The starting design is a nanobody modelled against an acyl-homoserine-lactone synthase from Rhizobiales bacterium UBA3134. The structures and the effect of each mutation are computed, not measured.

Target sequence: MIHVVTKANRAIYQEQMEEQFHIRHDIYVKQRKWMDLDRPDGREIDQFDNDDATYLLMLEDNRVIGGSRFVPTIKPHLMSEVFAFLANVRGVQRGHDIVEWTRIFIVPEKRSVFNLKKMYAGVLEYCLNEGFNTITIVMETWWIPRFLELGWDVIPLGEPMMHDNMEIIAVMVNI

Starting nanobody: QVQLVESGGGLVQPGRSLRLSCAASGYRFSLYELAWYRQAPGKQRELVASIYSNGGTYYADSVKGRFTISRDNGKNTVYLQMNSLKPEDTAVYYCNVSEGEYWGQGTQVTVSS

Co-folded model of the target and the binder:
Amino acid sequence: MIHVVTKANRAIYQEQMEEQFHIRHDIYVKQRKWMDLDRPDGREIDQFDNDDATYLLMLEDNRVIGGSRFVPTIKPHLMSEVFAFLANVRGVQRGHDIVEWTRIFIVPEKRSVFNLKKMYAGVLEYCLNEGFNTITIVMETWWIPRFLELGWDVIPLGEPMMHDNMEIIAVMVNI
Amino acid sequence: QVQLVESGGGLVQPGRSLRLSCAASGYRFSLYELAWYRQAPGKQRELVASIYSNGGTYYADSVKGRFTISRDNGKNTVYLQMNSLKPEDTAVYYCNVSEGEYWGQGTQVTVSS
């Protein structure tokens, strides 16, 4: 089941919030070697893990098996502060109806087509409930066919670039 | 377009080894996360091991320490070295490239006493 975690209810999900920070470290730092994200406490947290962030947590028996982070584009966010150079054709998109999707994960032992589809459905439901018409994403290019298969309207904001031996791109997705 | 061909499966006794290979064709092979999944009869397909474009690896707990994933980008090939095989490793093994969720045809591994 997908749980929406905001500043308002975060205390109820304190254990799951700590769990997702450790899972993010395991996936992005230990497995994927994104060493700029490394921390000595075994948690992956950046400046956008703040009061304005919303988390979608996929829970199984009260344990985190997947997650996503959403941040408002009208405030400083990952694309605007770190990856603005990826939006060199269409610019960083900002709006009250535009949200940035970051930190998409499913724990490796729970990765399946079924759990991916549950995450995508949760993201779509969240956007519809909140009135978001557009999602912006900094992502690896291999995500593009996955979103296209869902029928999502994927629009590049700039050219793909190599970053730490990965090909990354900034996109917007109209819902 | 990515095409995937698995090989190296067979019937082996418990405790023995097999090496699975997956030949991939396609543009930018080195950019992809490559993975081995398996599906036992009546079960869902599960992730066994993956190797990320930067060399980072993941292993399911059930195979950790026994299986090794590797890639040779010069040969467009991903490997799964399977040591100390157990009857519960019996499954069809699938090579996967994360782009578009492409799958091979699979190779049968049967571990039987």

Numbering runs sequentially along each chain rather than by an antibody scheme, and residues belong to the nanobody unless marked as the target's. In CDR1, Arg28 and Leu31 meet target Glu167, while Glu33 forms a salt bridge with target Arg111. In CDR2, Tyr52 lies against target Arg32, Glu140 and Met166, Asn54 hydrogen-bonds to the backbone of target Arg32, and Tyr58 rests on target Gln31 and Pro108. Framework Leu47 also touches that proline. In CDR3, Ser98 contacts target Trp142 and Arg146, and Glu101 sits near the like charge of target Glu149.

## Step 1: Y52S

The Y52S variant is predicted to bind more weakly than the starting design. Tyr52 in CDR2 spans three target side chains and hydrogen-bonds to one of them, Glu140. Serine keeps a hydroxyl but has neither the ring nor the reach, which may be why the variant finds no reliable placement.

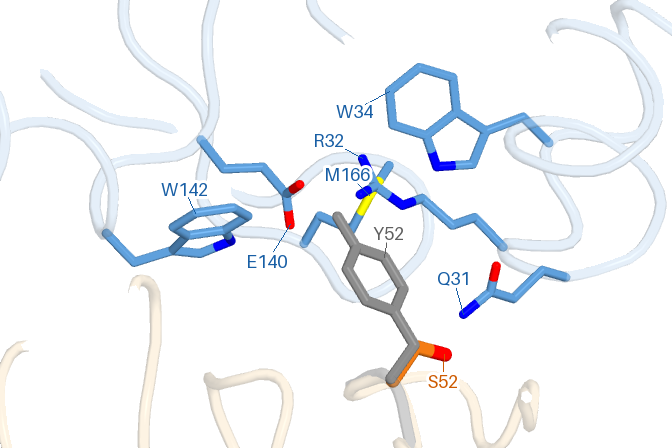
Y52S overlaid on the earlier pose near target Arg32, Glu140 and Met166, with the old side chain gray, the new one orange and target residues blue. Here and below, any dashes link polar atoms that lie close in one sampled model; the text follows the consensus of the predictions, so the two can differ.

## Step 2: S50D+S53E+S98L

S50D+S53E+S98L is one to drop, with weaker predicted binding. Ser50 has no consistent partner, Ser53 grazes target Glu140, Asn165 and Met166, and Ser98 rests on target Trp142. The variant has no dependable pose. An acid at 53 could repel target Glu140, but the three mutations cannot be separated.

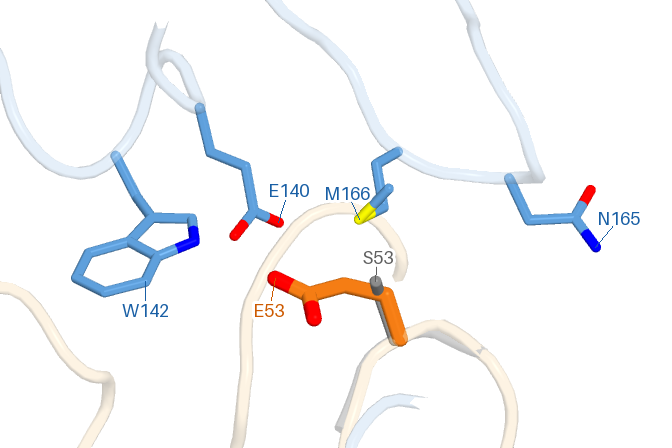
S53E overlaid on the earlier pose beside target Glu140, Asn165 and Met166.

## Step 3: R28N+Y52E+S53Q

The expected effect of R28N+Y52E+S53Q is that binding gets weaker. Asn28 cannot keep the salt bridge to target Glu167, Glu52 puts an acid where tyrosine bonded to target Glu140, and Gln53 lengthens a side chain that made only light contact. Any of these could contribute to the uncertain placement.

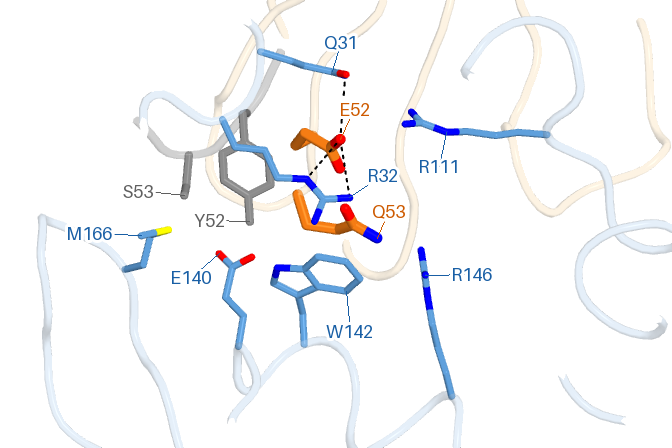
Y52E and S53Q with target Arg32, Glu140 and Met166.

## Step 4: Y58M

The predicted effect of Y58M is strongly favorable, and it becomes the running best. Tyr58 in CDR2 touches target Gln31 and Pro108, whereas Met58 keeps only the glutamine. Framework Tyr37 now packs against the proline, Ser98 adds a hydrogen bond to target Arg146, and Glu99 reaches target Trp142. The gains are all elsewhere, suggesting that the slimmer, flexible side chain lets the nanobody seat better.

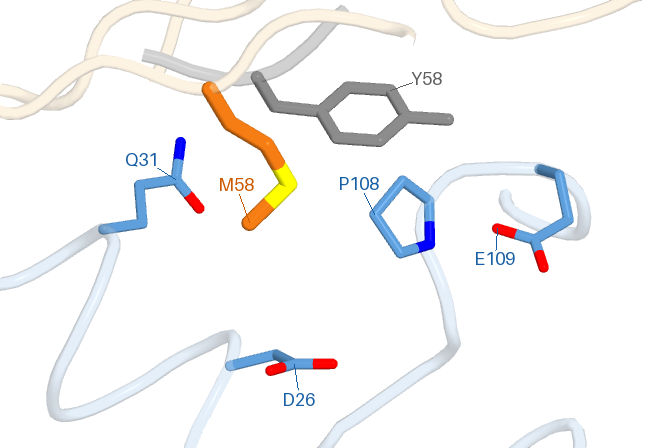
Y58M beside target Gln31 and Pro108.

## Step 5: L31E

The L31E variant is expected to bind more weakly than the running best. Leu31 in CDR1 only brushes target Thr141, Trp142 and Glu167. Glutamate brings a negative charge close to that last residue, so repulsion is the natural explanation.

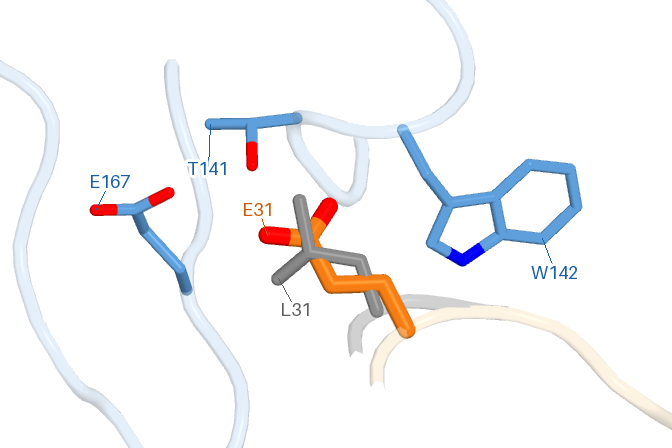
L31E near target Thr141, Trp142 and Glu167.

## Step 6: G100S

G100S is dropped, with far weaker predicted binding. Gly100 in CDR3 makes a backbone-to-backbone hydrogen bond with target Val113, while Ser100 merely skims target Arg146. Tyr37 loses its hold on target Pro108 and Ser98 loses a bond to target Arg146, although Met58 and Ser98 pick up some packing. Glycine probably permits a close approach or backbone shape that serine cannot match.

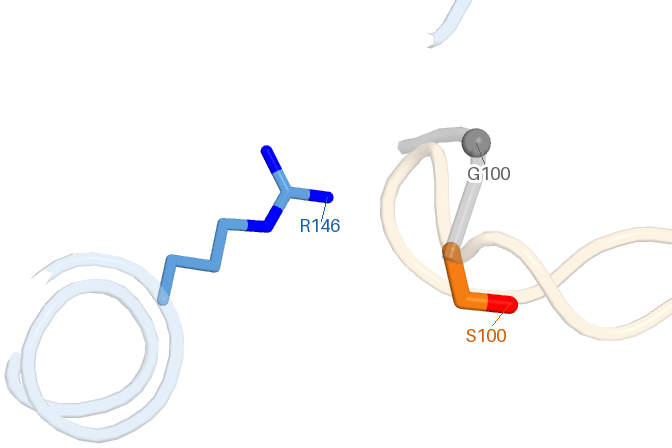
G100S near target Arg146, with the old nanobody overlaid on the new pose.

## Step 7: Y32N+E33D

With Y32N+E33D, predicted binding gets much weaker. In CDR1, Tyr32 makes only slight contact with target Pro145, and Glu33 pairs with target Arg111. Aspartate keeps the charge but may be too short for that salt bridge. No convincing pose emerges, and neither mutation can be singled out.

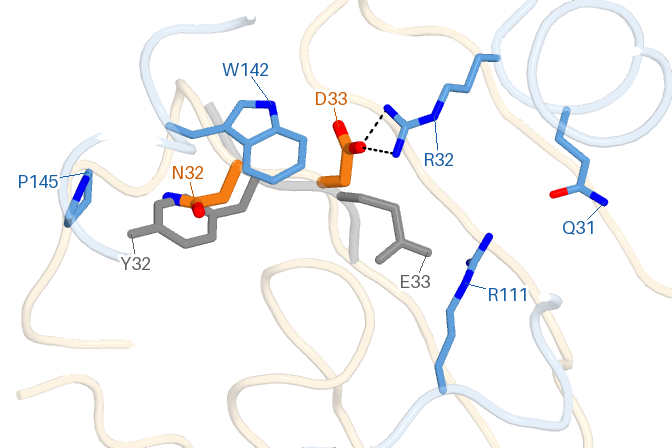
Y32N and E33D with target Arg111, Trp142 and Pro145.

## Step 8: Y52R+N54F

The computed effect of Y52R+N54F is highly detrimental. Tyr52 hydrogen-bonds to target Arg32 and Glu140, and Asn54 to the backbone of that arginine. Arg52 might suit the glutamate but would face a like charge as well, and the Phe54 side chain cannot make the backbone bond. The variant has no settled position.

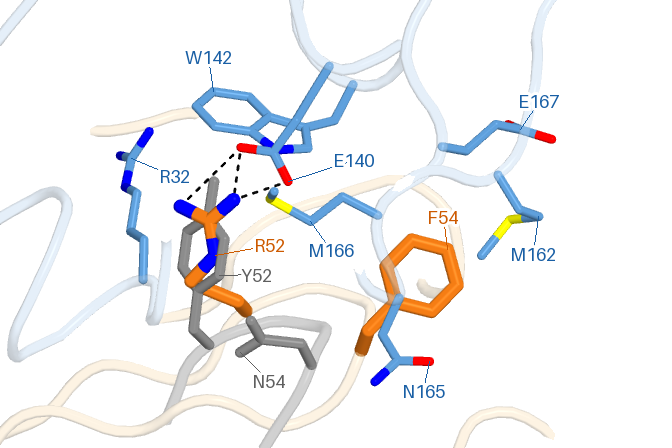
Y52R and N54F among target Arg32, Glu140, Asn165 and Met166.

## Step 9: S50R+G56H

S50R+G56H is expected to bind far more weakly than the running best. Ser50 now hydrogen-bonds to target Gln31, and Gly56 lies lightly against target Gln31 and Lys33. Both CDR2 mutations add bulk, and arginine adds positive charge beside an already basic stretch. Crowding or repulsion could explain why no reliable pose remains.

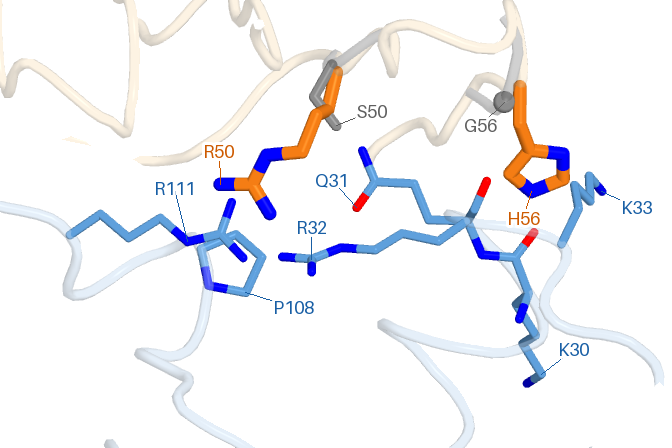
S50R and G56H overlaid on the earlier pose near target Gln31, Arg32 and Lys33.

## Step 10: L31H+E33D+S98N

L31H+E33D+S98N is discarded, as its modelled binding is much weaker. The mutations replace the loosely engaged Leu31, shorten the acid paired with target Arg111, and remove the Ser98 hydroxyl that bonds to target Arg146. The variant's placement is too uncertain for contacts to show which change matters.

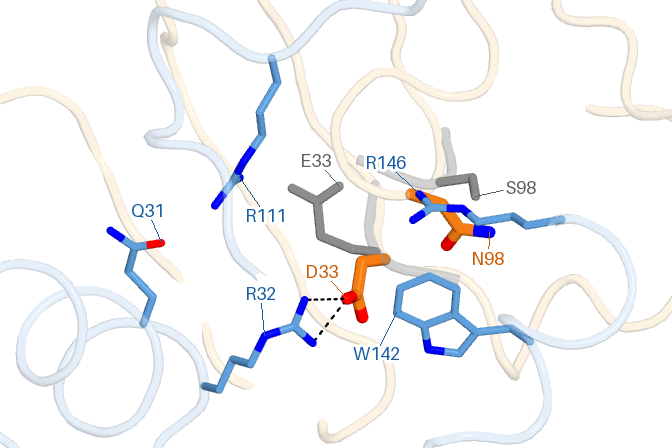
E33D and S98N with target Arg111, Trp142 and Arg146.

## Step 11: L31H+Y32S

The predicted effect of L31H+Y32S is stronger binding, so both join Met58 in the running best. Two marginal CDR1 contacts become firm ones: His31 packs against target Met162 and Glu167, and Ser32 against target Trp142. CDR2 gains too, with Tyr52 reaching target Trp142, Ser53 bonding to target Glu140, and Asn54 meeting target Asn165. Plausibly a polar ring suits the methionine and acid while the smaller neighbor lets the loop approach, but the credit belongs to the pair.

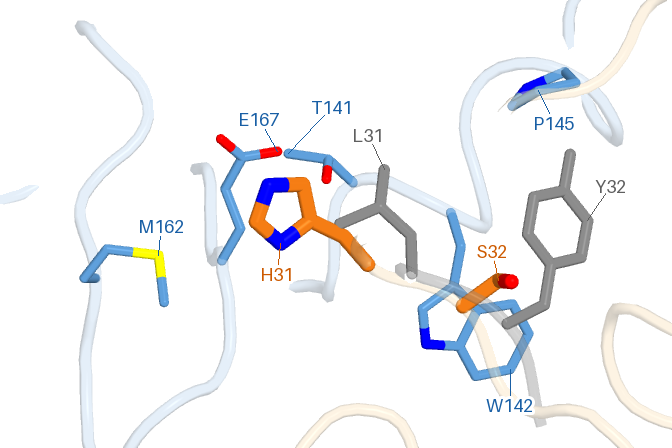
L31H and Y32S with target Trp142, Met162 and Glu167.

## Step 12: Y52I+S53G+Y102V

Y52I+S53G+Y102V is predicted to be very detrimental. Tyr52 and Ser53 both hydrogen-bond to target Glu140, and Tyr102 in CDR3 bonds to and packs against target Glu149. All three hydroxyls go at once, presumably leaving those acids without partners, and the variant lacks a trustworthy pose.

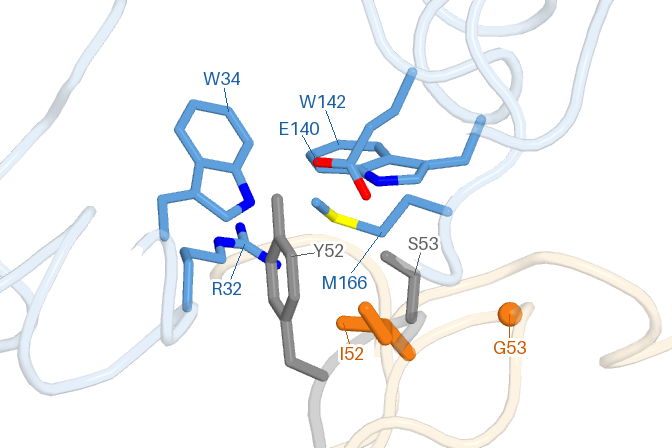
Y52I and S53G near target Arg32, Glu140 and Trp142.

## Step 13: E101R+Y102R

The E101R+Y102R variant is predicted to bind far more weakly than the running best. Glu101 sits near target Glu149, so reversing its charge looks reasonable, but it also forms a salt bridge with target Arg146 and packs against target Leu116. Arginine would turn that attraction into repulsion, while Tyr102 gives up its ring. No clear placement results.

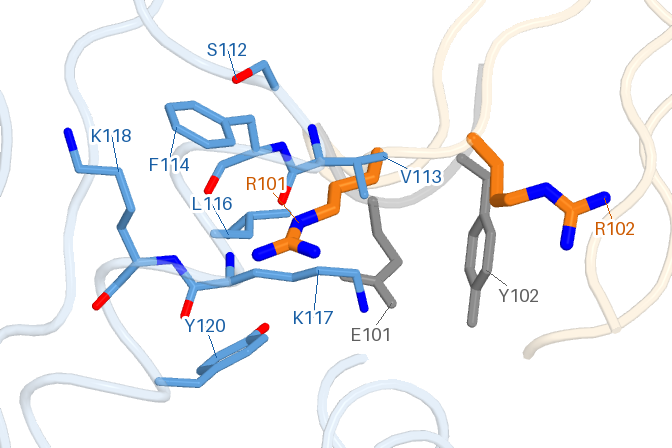
E101R and Y102R overlaid on the earlier pose near target Val113, Leu116, Lys117 and Lys118.

## Step 14: H31L+S98V

H31L+S98V is set aside, with much weaker predicted binding. Back at leucine, position 31 again only grazes the target. Val98 keeps the packing on target Trp142 and the backbone bond to target Arg146, but not the side-chain bond. Ser32 and Tyr52 both leave target Trp142, and new salt bridges from Arg28 and Glu33 apparently do not compensate.

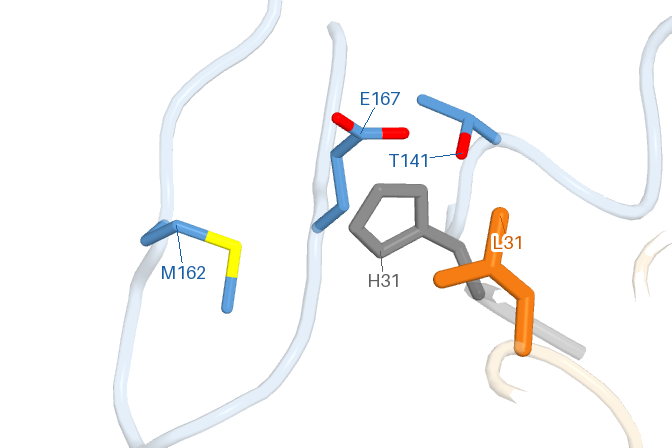
H31L near target Thr141, Met162 and Glu167.

## Step 15: E101S+Y102R

Computed binding gets far weaker with E101S+Y102R. Ser101 relieves the like-charge contact and hydrogen-bonds to target Glu149, but gives up the salt bridge to target Arg146. Arg102 finds no lasting partner. The nanobody shifts, gaining salt bridges from Arg28 and Glu33 while Ser32, Tyr37 and Tyr52 lose contacts. Since this step and step 13 both include Y102R, neither isolates the value of Glu101.

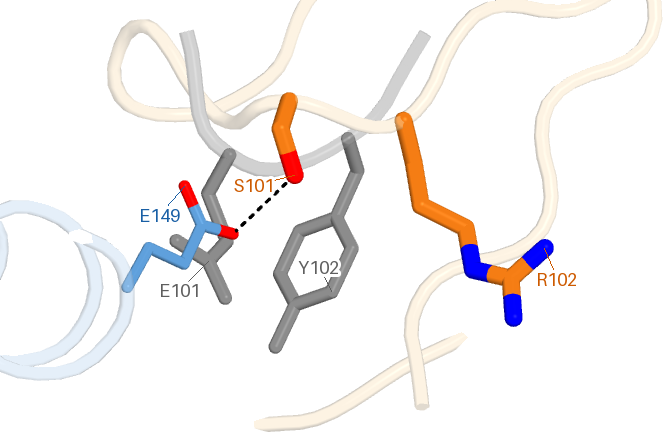
E101S and Y102R near target Glu149, with the old nanobody overlaid on the new pose.

## Step 16: S32N

The modelled effect of S32N is strongly detrimental. Asn32 packs against target Trp142 just as serine does, so the local contact does not explain it. Around it, His31 loses target Glu167, and Glu99 trades its packing on the tryptophan and a backbone bond for a salt bridge to target Arg146. Glu33 gains contacts with target Gln31 and Arg111.

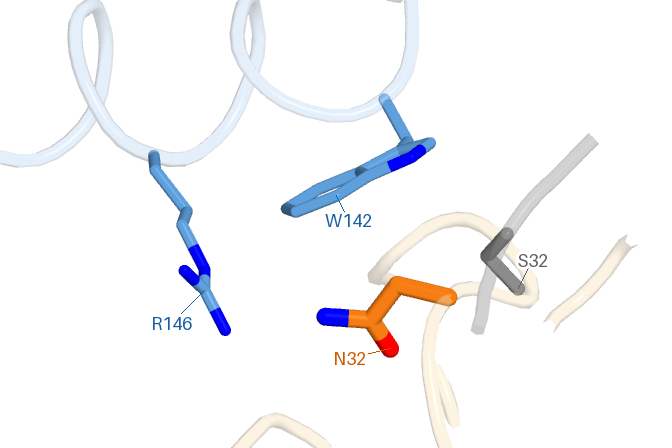
S32N with target Trp142 and Arg146.

## Step 17: S32N+E33D+S98N

The S32N+E33D+S98N variant is predicted to bind more strongly than the running best, and all three are carried forward. Glu33 hardly reaches target Trp142, whereas Asp33 packs against it and forms a salt bridge with target Arg32, despite lying near target Glu140. Asn32 and Asn98 stay on the tryptophan, and Asn98 keeps only the backbone bond to target Arg146. Tyr52 moves off target Glu140 toward target Gln31.

Context matters here. S32N alone is predicted to hurt, and this design differs from the one that fared so poorly in step 10 only by having Asn32 instead of Tyr32. These residues seem to work as a set.

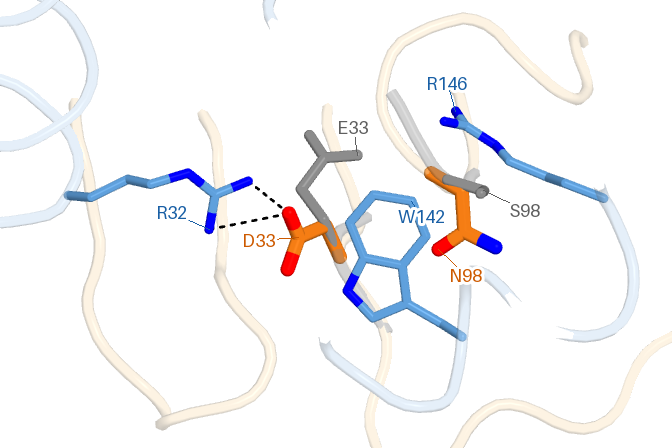
E33D and S98N with target Arg32, Trp142 and Arg146.

## Step 18: D33V+N54M

D33V+N54M is dropped, with far weaker predicted binding. Valine cannot form the salt bridge that Asp33 makes with target Arg32, and methionine replaces the compact amide resting on target Asn165 and Met166. The variant has no dependable pose. The lost charge is a plausible cause, though it is not tested alone.

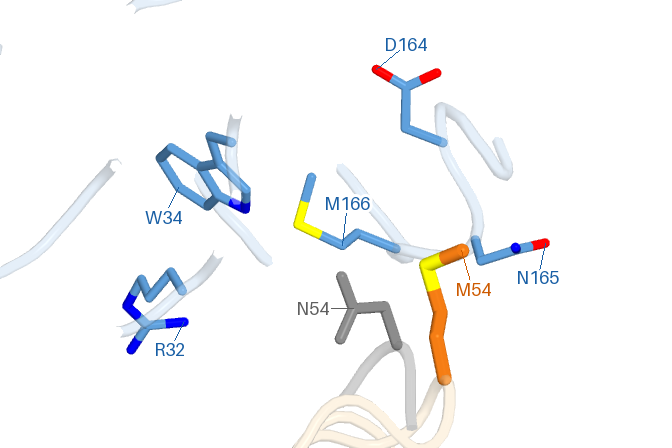
N54M overlaid on the earlier pose near target Asp164, Asn165 and Met166.

## What the predictions favor

The overall best is the design from step 17, carrying L31H+Y32N+E33D+Y58M+S98N. Its modelled interface is confident, and its predicted binding is far stronger than that of the start.

Final nanobody: QVQLVESGGGLVQPGRSLRLSCAASGYRFSHNDLAWYRQAPGKQRELVASIYSNGGTMYADSVKGRFTISRDNGKNTVYLQMNSLKPEDTAVYYCNVNEGEYWGQGTQVTVSS

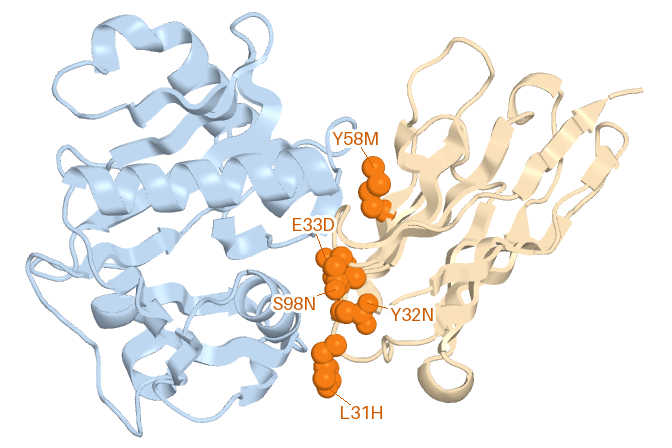
The final complex, with the target pale blue, the nanobody pale orange, and side chains that differ from the start as orange spheres.

The predictions favor compact polar side chains around target Trp142, with Asn32, Asp33 and Asn98 taken as a combination. Asp33 and Glu99 supply acids for target Arg32, and Glu101 supplies one for target Arg146. The target's own acids are met by hydrogen-bond donors, Ser53 at Glu140 and Tyr102 at Glu149, while His31 packs against target Met162 and Glu167. Much of this rests on grouped mutations and modelled contacts.

Single mutations give the clearest preferences: tyrosine over serine at 52 beside target Arg32, methionine over tyrosine at 58 on target Gln31, and glycine over serine at 100 against the backbone of target Val113. Framework Tyr37 and Leu47 cover target Pro108.

The predictions argue against an acid at 31 and, less specifically, against replacing Tyr52, bulky residues at 50, 54 or 56, and arginines at 101 and 102. They also caution against moving one residue of the group around target Trp142 without considering its neighbors.